The target is a DUF4825 domain-containing protein from an unclassified Paenibacillus, possibly just one domain of it.

Target sequence: MRMVIQRCYLFLLISLVACTSKDEMYIPAQKMPVGFHKEFYTKSIEILNIIDSKMRAELPYTEEERKHVLGYFIKPTESDEELLFKADFSILEGIFQKYFEEKSKNNKTEMKRLNDMYNDSIKKVLRDLNLA

Starting minibinder sequence: MNAAEKRSQELMDLAMDSLDKLVDEVSDDVDDEAKERVSELAPAVTRYLKARIRRRRRRRRRR

Folding the sequences together gives this model.
């Protein structure tokens, strides 16, 4: 049993590294977008990681995640660049939530269309955050 | 409305509907401040989408 437990532990570590190194998290770029304040930039990446991880896992928000996401969007911004980014970002978030609405209806045609829209939107969000 | 404007309206609707649902789901009692903050975001989404349409019109003219 000790050898089997060590194999499972090693296998689990390898699996975690593979998942986390590819899908885990976006991290802040060294150079922020022009007009962003550091707290807003860091929080934007935190919220992006919530949305994208839930989208890839095909899971809806938890109650805590809903609170974090709403709090981010209702918090006032300190620049026009941040406000326009938040507008772009709200579109990604809207596509995400609509995807789960259509999933609950088993509407596979709309799910595919919304997934394609999501993939297009996230590319733009990543560019806006200097992450692509 | 043309196709670009219809697409922009759909994106606006997706963004605003989602935020309205978040307000309702998080705030069992009506939170007037949260609703006001969400309503303040709508003009920014409109500005973003209009700018997006204007860039596409300029690219068409140059072609």
């Amino acid at each position: 049993m000790r050898m089997v437990i060590q194999r499972c532990y090693l296998f689990l570590l390898i699996s975690l590294v593979a998942c986390t190194s590819k899908d885990e998290m976006y991290i802040p770029a060294q150079k922020m977008p022009v007009g962003f304040h550091k707290e807003f930039y860091t929080k934007s990446i935190e919220i992006l990681n919530i949305i994208d991880s839930k989208m890839r896992a095909e899971l809806p928000y938890t109650e805590e995640e809903r609170k974090h996401v709403l709090g981010y969007f209702i918090k006032p911004t300190e620049s026009d660049e941040e406000l326009l980014f938040k507008a772009d970002f709200s579109i990604l978030e809207g596509i995400f939530q609509k995807y789960f609405e259509e999933k609950s209806k088993n509407n596979k045609t709309e799910m595919k269309r919304l997934n394609d829209m999501y993939n297009d939107s996230i590319k733009k969000v990543l560019r806006d955050l200097n992450l692509a | 409305m043309n196709a670009a404007e219809k697409r922009s309206q759909e994106l606006m609707d997706l963004a605003m509907d989602s935020l309205d649902k978040l307000v309702d789901e998080v705030s069992d009692d009506v939170d007037d401040e949260a609703k006001e903050r969400v309503s303040e975001l709508a003009p920014a989404v409109t500005r973003y989408l209009k700018a997006r349409i204007r860039r596409r019109r300029r690219r068409r003219r140059r072609r």

All structures and binding effects here are model predictions, so experiments might show something different.

With the starting design as the baseline, what happens on changing leucine 19 to alanine in the binder's first helix?

Prediction: The swap is computed to be unfavorable. Leu19 rests against the target's Phe73, while alanine keeps no steady contact. The binder's Leu22 also loses the target's Tyr61 and Arg66, and its Val23 loses Leu70, suggesting that leucine's bulk helps seat this stretch of helix.

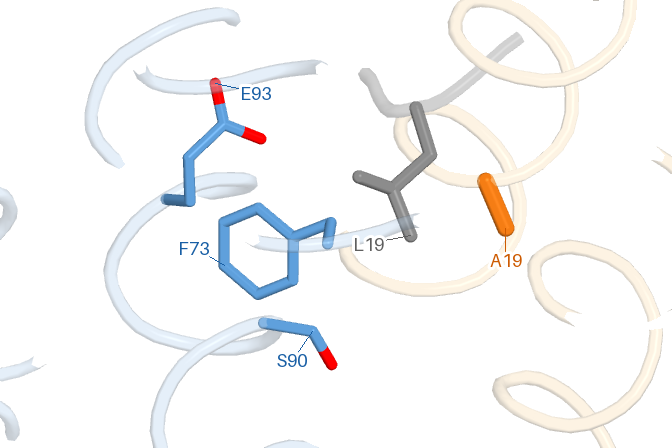
Leucine 19 to alanine near the target's Phe73, Ser90 and Glu93, with the old side chain gray, the new one orange and target residues blue. In every panel, a dashed line is a polar contact in that particular model; the description keeps to bonds found in a majority of the models.

What does reversing a first-helix charge, glutamate 10 to arginine, do?

Prediction: Predicted affinity is much lower. Glu10 forms a salt bridge with the target's Arg113, whereas arginine pairs with the target's Glu110 instead. Farther away, the binder's Val23 and Arg47 lose their partners. The new bridge appears a poor substitute, perhaps because it brings a positive charge close to Arg113.

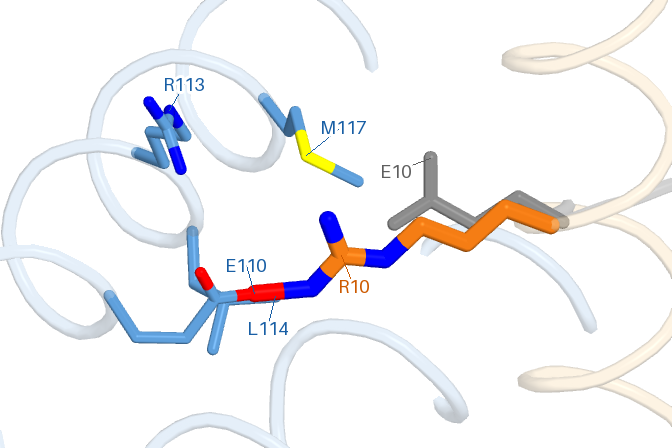
Glutamate 10 to arginine beside the target's Glu110 and Arg113.

How does a first-helix mutant combining leucine 11 to glycine and alanine 15 to methionine fare?

Prediction: It underperforms badly in silico. In the baseline, Leu11 touches the target's Ile91, and Ala15 fits against Ser90 and Ile91. The mutant cannot be placed reliably on the target. Glycine removes a hydrophobic side chain and tends to weaken helices, while methionine may crowd a tight spot; either could be responsible.

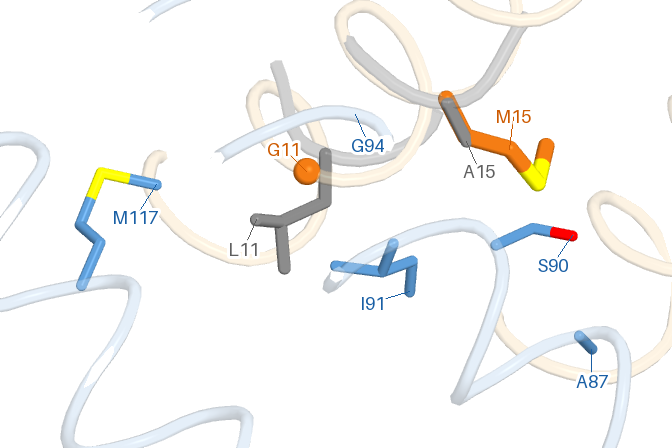
Leucine 11 to glycine and alanine 15 to methionine around the target's Ser90, Ile91 and Gly94.

What about alanine 15 to leucine with leucine 19 to isoleucine?

Prediction: These swaps are expected to reduce affinity greatly. Ala15 and Leu19 lie a turn apart, meeting the target's Ser90 and Ile91, and Phe73, respectively. No dependable binding arrangement emerges for the mutant. Both replacements are hydrophobic, so the trouble may be shape, either extra bulk at 15 or branching near the backbone at 19.

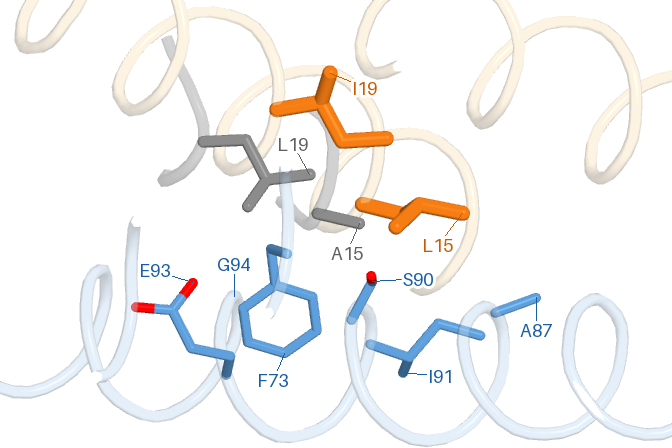
Alanine 15 to leucine and leucine 19 to isoleucine near the target's Phe73, Ser90 and Ile91.

What follows from valine 26 to tyrosine in the first helix, plus arginine 52 to alanine in the second?

Prediction: Predicted affinity increases greatly, and this mutant becomes the baseline. Tyr26 keeps valine's packing against the target's Arg66, Lys67 and Leu70 and adds a hydrogen bond to Arg66. A broad ring suits the long hydrocarbon stems of arginine and lysine. Arg52 only grazes the target's Lys124, and alanine has no lasting partner, so the swap may relieve some repulsion.

The binder's Ala34 and Val38 now meet the target's Ile74, and its Arg37 trades packing on that residue for a hydrogen bond to its backbone. The binder's Leu22 and Val23 give up some packing. Neither swap can be credited alone.

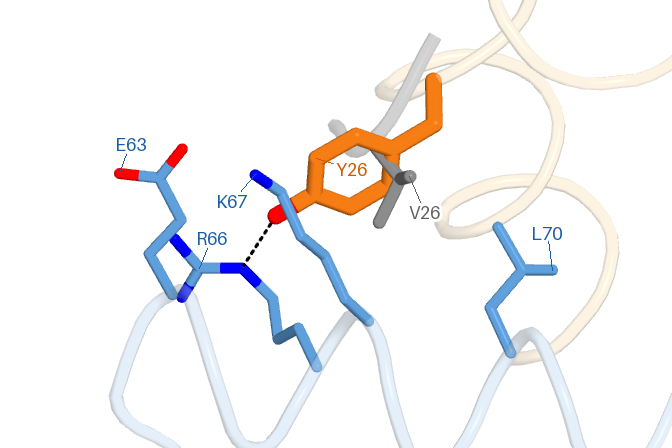
Valine 26 to tyrosine among the target's Glu63, Arg66, Lys67 and Leu70.

How does the first helix respond to serine 18 to arginine and leucine 22 to phenylalanine?

Prediction: The pair is computed to be highly unfavorable. Ser18 hydrogen-bonds to the target's Glu93 and touches Gln97, while Leu22 lies against the target's Arg66 and Leu70. The mutant's position on the target is uncertain. Arginine could in principle pair with Glu93, but enlarging both residues may overfill this face.

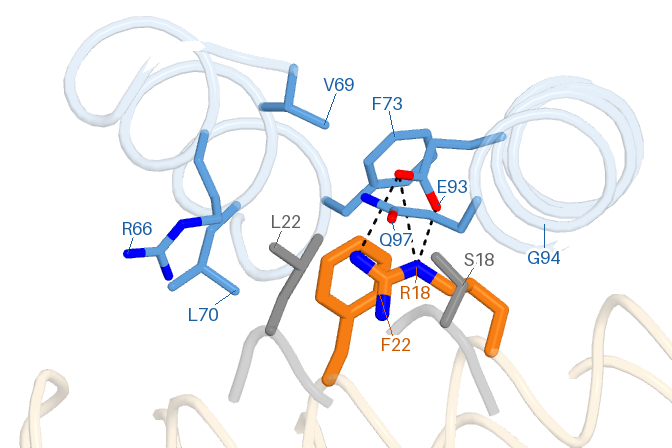
Serine 18 to arginine and leucine 22 to phenylalanine near the target's Arg66, Leu70, Glu93 and Gln97.

What is the effect of lysine 21 to arginine in the first helix and arginine 37 to lysine in the second?

Prediction: Predicted affinity decreases sharply, although both charges are preserved. Arg21 retains lysine's salt bridge with the target's Glu101 and adds a hydrogen bond to Gln97. Lys37 touches the target's Ile74 and the loop residue Pro76 but lacks arginine's backbone hydrogen bond. The binder's Val45 also loses the target's Ile91. These modest changes do not readily explain so large a drop.

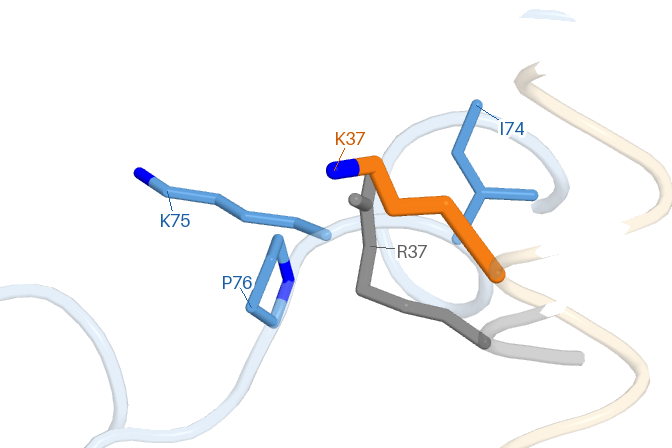
Arginine 37 to lysine beside the target's Ile74, Lys75 and Pro76.

Does lysine 6 to arginine, early in the first helix, make a difference?

Prediction: Predicted affinity is essentially unchanged, and the baseline keeps lysine. Neither side chain holds a steady contact with the target, and the charge stays the same.

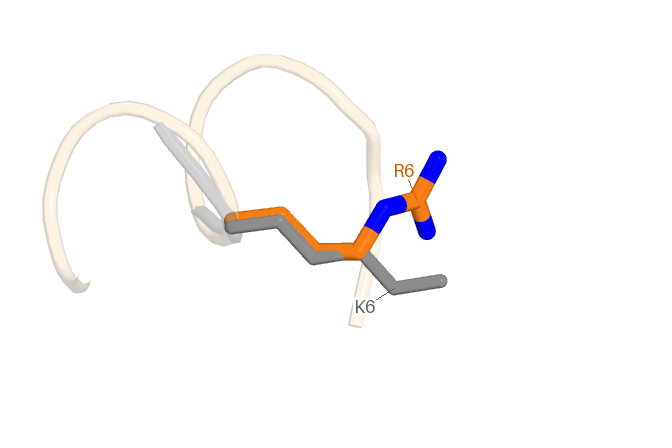
Lysine 6 to arginine, with no target residue near enough to draw.

What happens with valine 23 to alanine and glutamate 25 to leucine, late in the first helix?

Prediction: The mutant underperforms in silico by a wide margin. Valine and alanine at 23 both merely brush the target's Leu70. Leu25 can lie against the target's Arg66 but cannot replace glutamate's salt bridge with it. The binder's Arg37 also reverts from hydrogen bonding to packing at the target's Ile74. The lost charge pair is a plausible cause, though it is not tested alone.

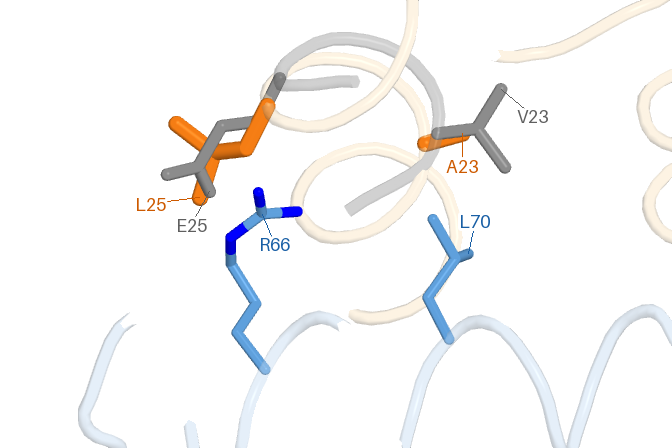
Valine 23 to alanine and glutamate 25 to leucine near the target's Arg66 and Leu70.

How do alanine 15 to valine and leucine 19 to glutamine affect the design?

Prediction: Predicted affinity is far lower. Without a trustworthy placement for the mutant, the baseline's contacts with the target's Ser90, Ile91 and Phe73 cannot be followed. Even valine may be too bulky at 15, and glutamine offers a polar amide where leucine gives Phe73 a hydrophobic partner.

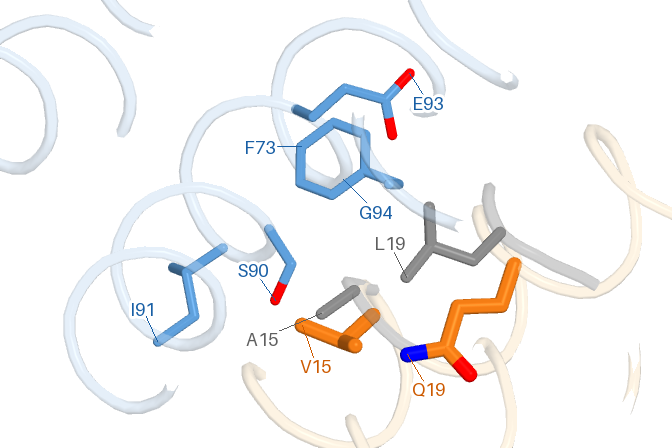
Alanine 15 to valine and leucine 19 to glutamine near the target's Phe73, Ser90 and Ile91.

What comes of pairing leucine 22 to phenylalanine with arginine 37 to isoleucine?

Prediction: The pair is expected to reduce affinity. Phe22 extends leucine's contacts with the target's Arg66 and Leu70 to Tyr61, Val69 and Glu93. Ile37 exchanges the backbone hydrogen bond for packing along the target's Ile74, Lys75 and Pro76, and the binder's Tyr26 gains a hydrogen bond to the target's Glu63. Touching more residues need not mean a better fit, and the contacts leave the decline unexplained.

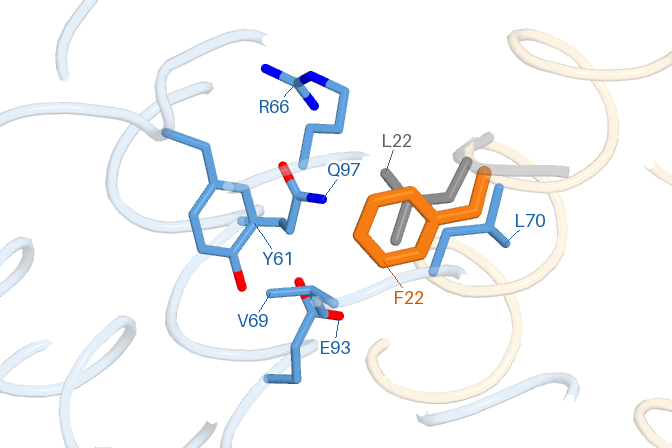
Leucine 22 to phenylalanine among the target's Tyr61, Arg66, Val69, Leu70 and Glu93.

What does methionine 12 to arginine do in the first helix?

Prediction: This swap is computed to be favorable and joins the baseline. Neither residue maintains contact with the target, so the interface offers no explanation. Arginine may simply suit an exposed helical position better than hydrophobic methionine.

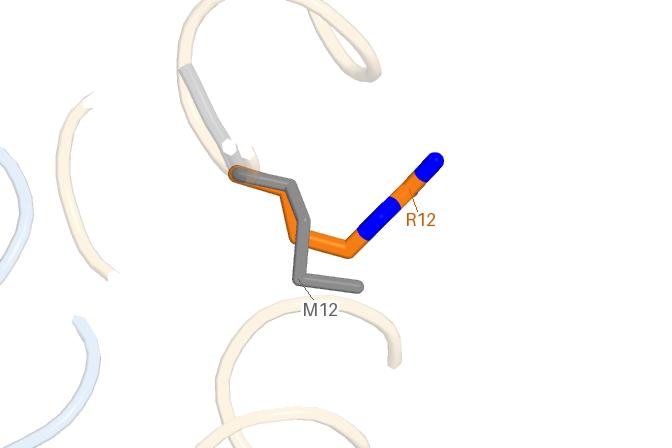
Methionine 12 to arginine, with no target residue within drawing range.

How does the binder handle leucine 11 to isoleucine together with leucine 19 to glutamate?

Prediction: Predicted affinity decreases steeply. The leucines contact the target's Ile91 and Phe73, respectively, and the mutant finds no convincing position. Placing a charge against Phe73 is a likely cost, although isoleucine's different branching at 11 could contribute.

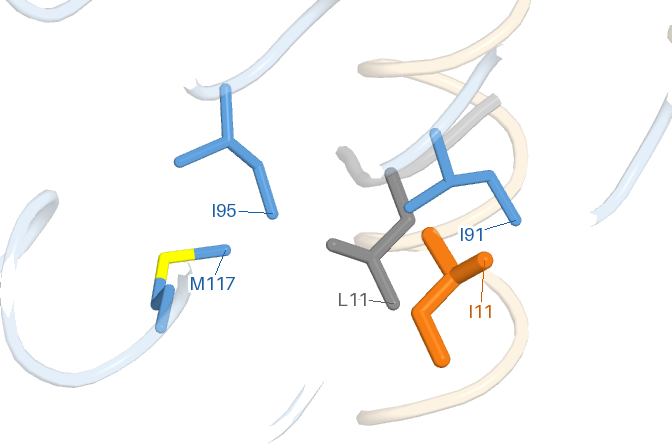
Leucine 11 to isoleucine near the target's Ile91, Ile95 and Met117.

In the second helix, what results from leucine 41 to serine and leucine 49 to glutamine?

Prediction: The swaps are expected to reduce affinity substantially. The binder shifts on the target: Ser41 still touches the target's Lys86, but residue 49 moves from Ile91 to Leu83. The binder's Tyr26 loses its hydrogen bond, and its Ala34 and Ala44 lose packing, despite new packing by its Ser18 and Glu25. Making both leucines polar probably weakens the hydrophobic surface that positions this helix.

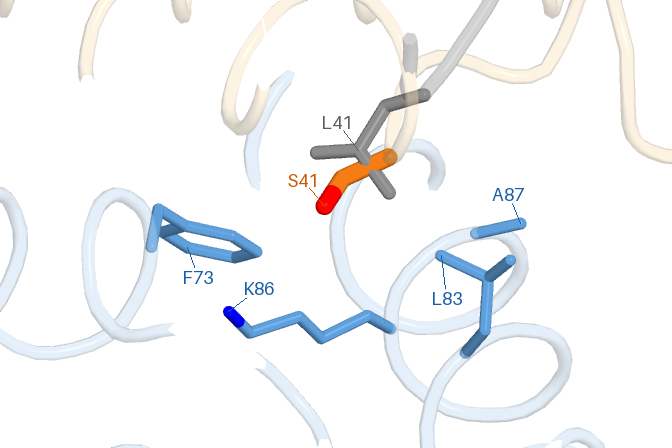
Leucine 41 to serine near the target's Phe73, Leu83, Lys86 and Ala87.

What about glutamate 25 to serine alongside leucine 41 to phenylalanine?

Prediction: This mutant is computed to be strongly unfavorable. In the baseline, Glu25 pairs with the target's Arg66 and Leu41 leans on Lys86; how the mutant would sit is unclear. Serine cannot make the salt bridge, and a rigid ring at 41 may not fit.

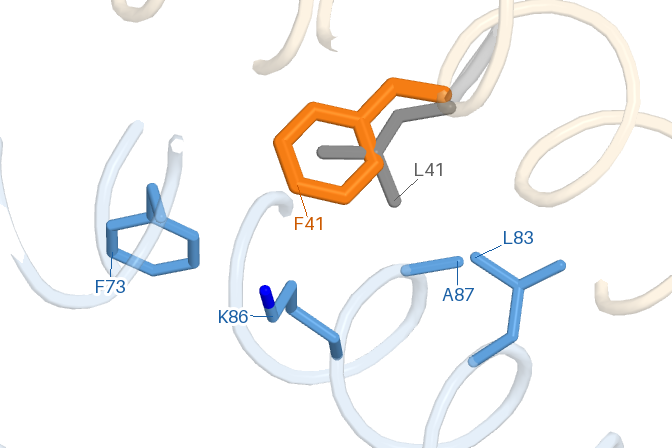
Leucine 41 to phenylalanine beside the target's Phe73, Leu83 and Lys86.

How do alanine 44 to valine and arginine 47 to leucine play out in the second helix?

Prediction: Predicted affinity is about the same, so neither is adopted. Val44 extends alanine's contact with the target's Leu83 to Leu84 and Ala87. Leu47 gives up arginine's salt bridge with the target's Asp80 and its packing on Leu84. The effects may cancel, or both may be small.

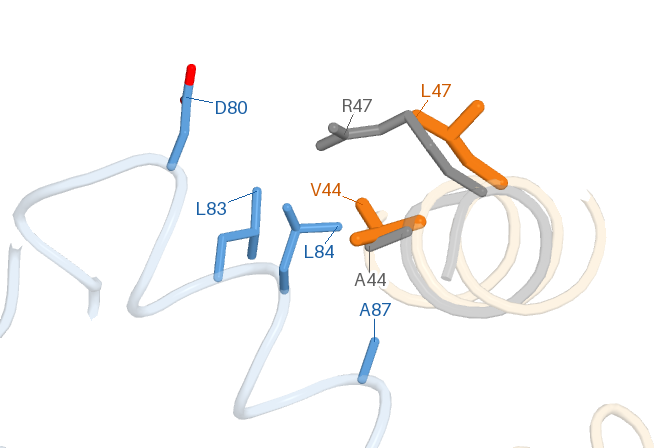
Alanine 44 to valine and arginine 47 to leucine near the target's Asp80, Leu83, Leu84 and Ala87.

What happens on the same helix with leucine 41 to isoleucine and tyrosine 48 to valine?

Prediction: The mutant outperforms the baseline in silico and replaces it. Ile41 keeps contact with the target's Lys86 and also reaches Phe73. Val48 gives up tyrosine's hydrogen bond to the target's Asp88 and its packing on Asp88 and Ile91, settling against Leu84 and Ala87 instead. The binder's Leu11 gains the target's Ile95. Compact hydrophobic side chains may fit these nonpolar patches better, though the two effects cannot be separated.

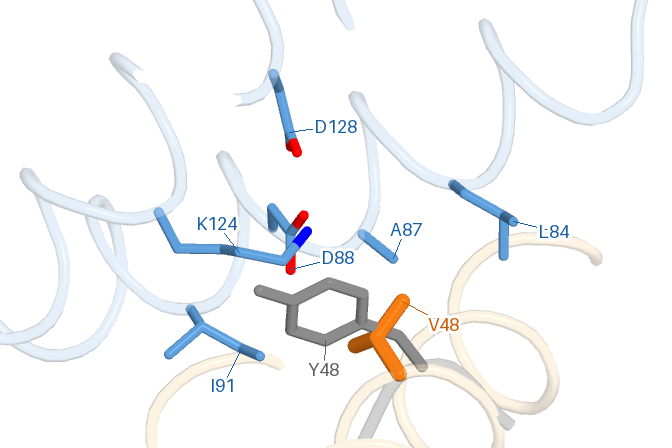
Tyrosine 48 to valine among the target's Leu84, Ala87, Asp88 and Ile91.

What do arginine 37 to valine and glutamate 40 to glutamine do in the second helix?

Prediction: Predicted affinity holds roughly steady, and the baseline stays. Val37 touches the target's Ile74 and Pro76 without the backbone hydrogen bond. Gln40 rests on the target's Leu83, which glutamate hardly reaches. The hydrogen bond thus seems dispensable, at least in this combination.

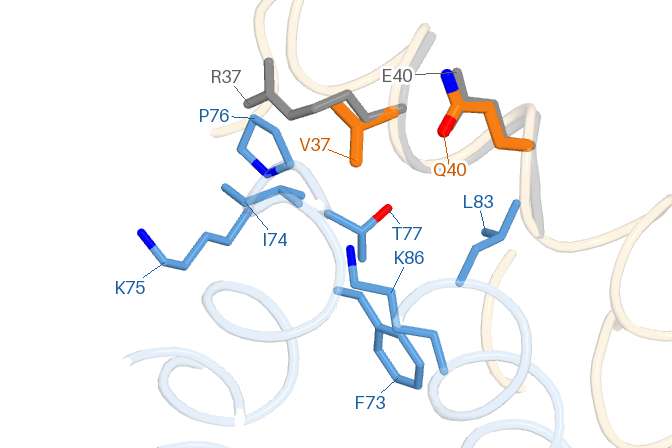
Arginine 37 to valine and glutamate 40 to glutamine near the target's Ile74, Pro76 and Leu83.

The best design overall carries methionine 12 to arginine, valine 26 to tyrosine, leucine 41 to isoleucine, tyrosine 48 to valine and arginine 52 to alanine. Its predicted affinity is far higher than the starting design's, and its interface is modelled with confidence.

Final sequence: MNAAEKRSQELRDLAMDSLDKLVDEYSDDVDDEAKERVSEIAPAVTRVLKAAIRRRRRRRRRR

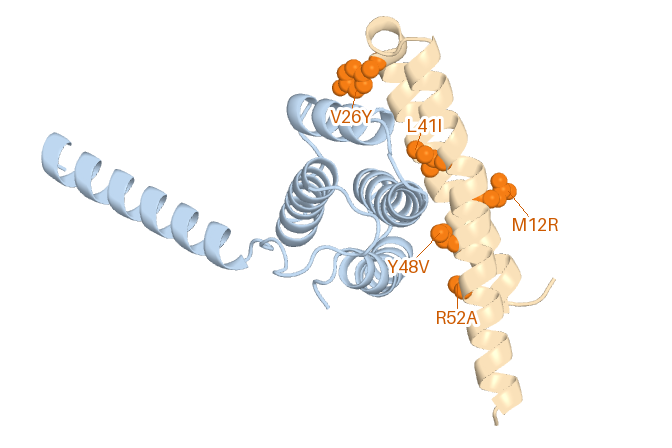
The whole final complex, with the target pale blue, the binder pale orange and side chains that differ from the start as orange spheres.

The predictions favor two helices presenting closely fitted hydrophobic side chains to this target. On the binder's first helix, that means leucine at 11 against the target's Ile91 and Ile95, small alanine at 15 against Ser90 and Ile91, and leucines at 19 and 22 around Phe73 and Leu70. Tyrosine at 26 covers the target's Arg66, Lys67 and Leu70, although its hydrogen bond is absent from the final model. On the second helix, they favor aliphatic residues: isoleucine at 41 by the target's Phe73 and Lys86, valine at 48 by Leu84 and Ala87, and leucine at 49 by Ile91.

Around this core, the favored polar pairs are the binder's Glu10 with the target's Arg113, Ser18 with Glu93, Lys21 with Glu101, and Glu25 with Arg66. The binder's Arg37 and Arg47 appear replaceable in some combinations, and arginine is preferred to methionine at 12, away from the interface.

The predictions argue against reversing the charge at binder position 10 or shrinking Leu19. With less certainty, because the swaps come in pairs, they also disfavor enlarging Ala15 or Ser18, replacing Leu11, removing the charge at 25, placing phenylalanine at 22 or 41, and putting polar residues at 19, 41 or 49.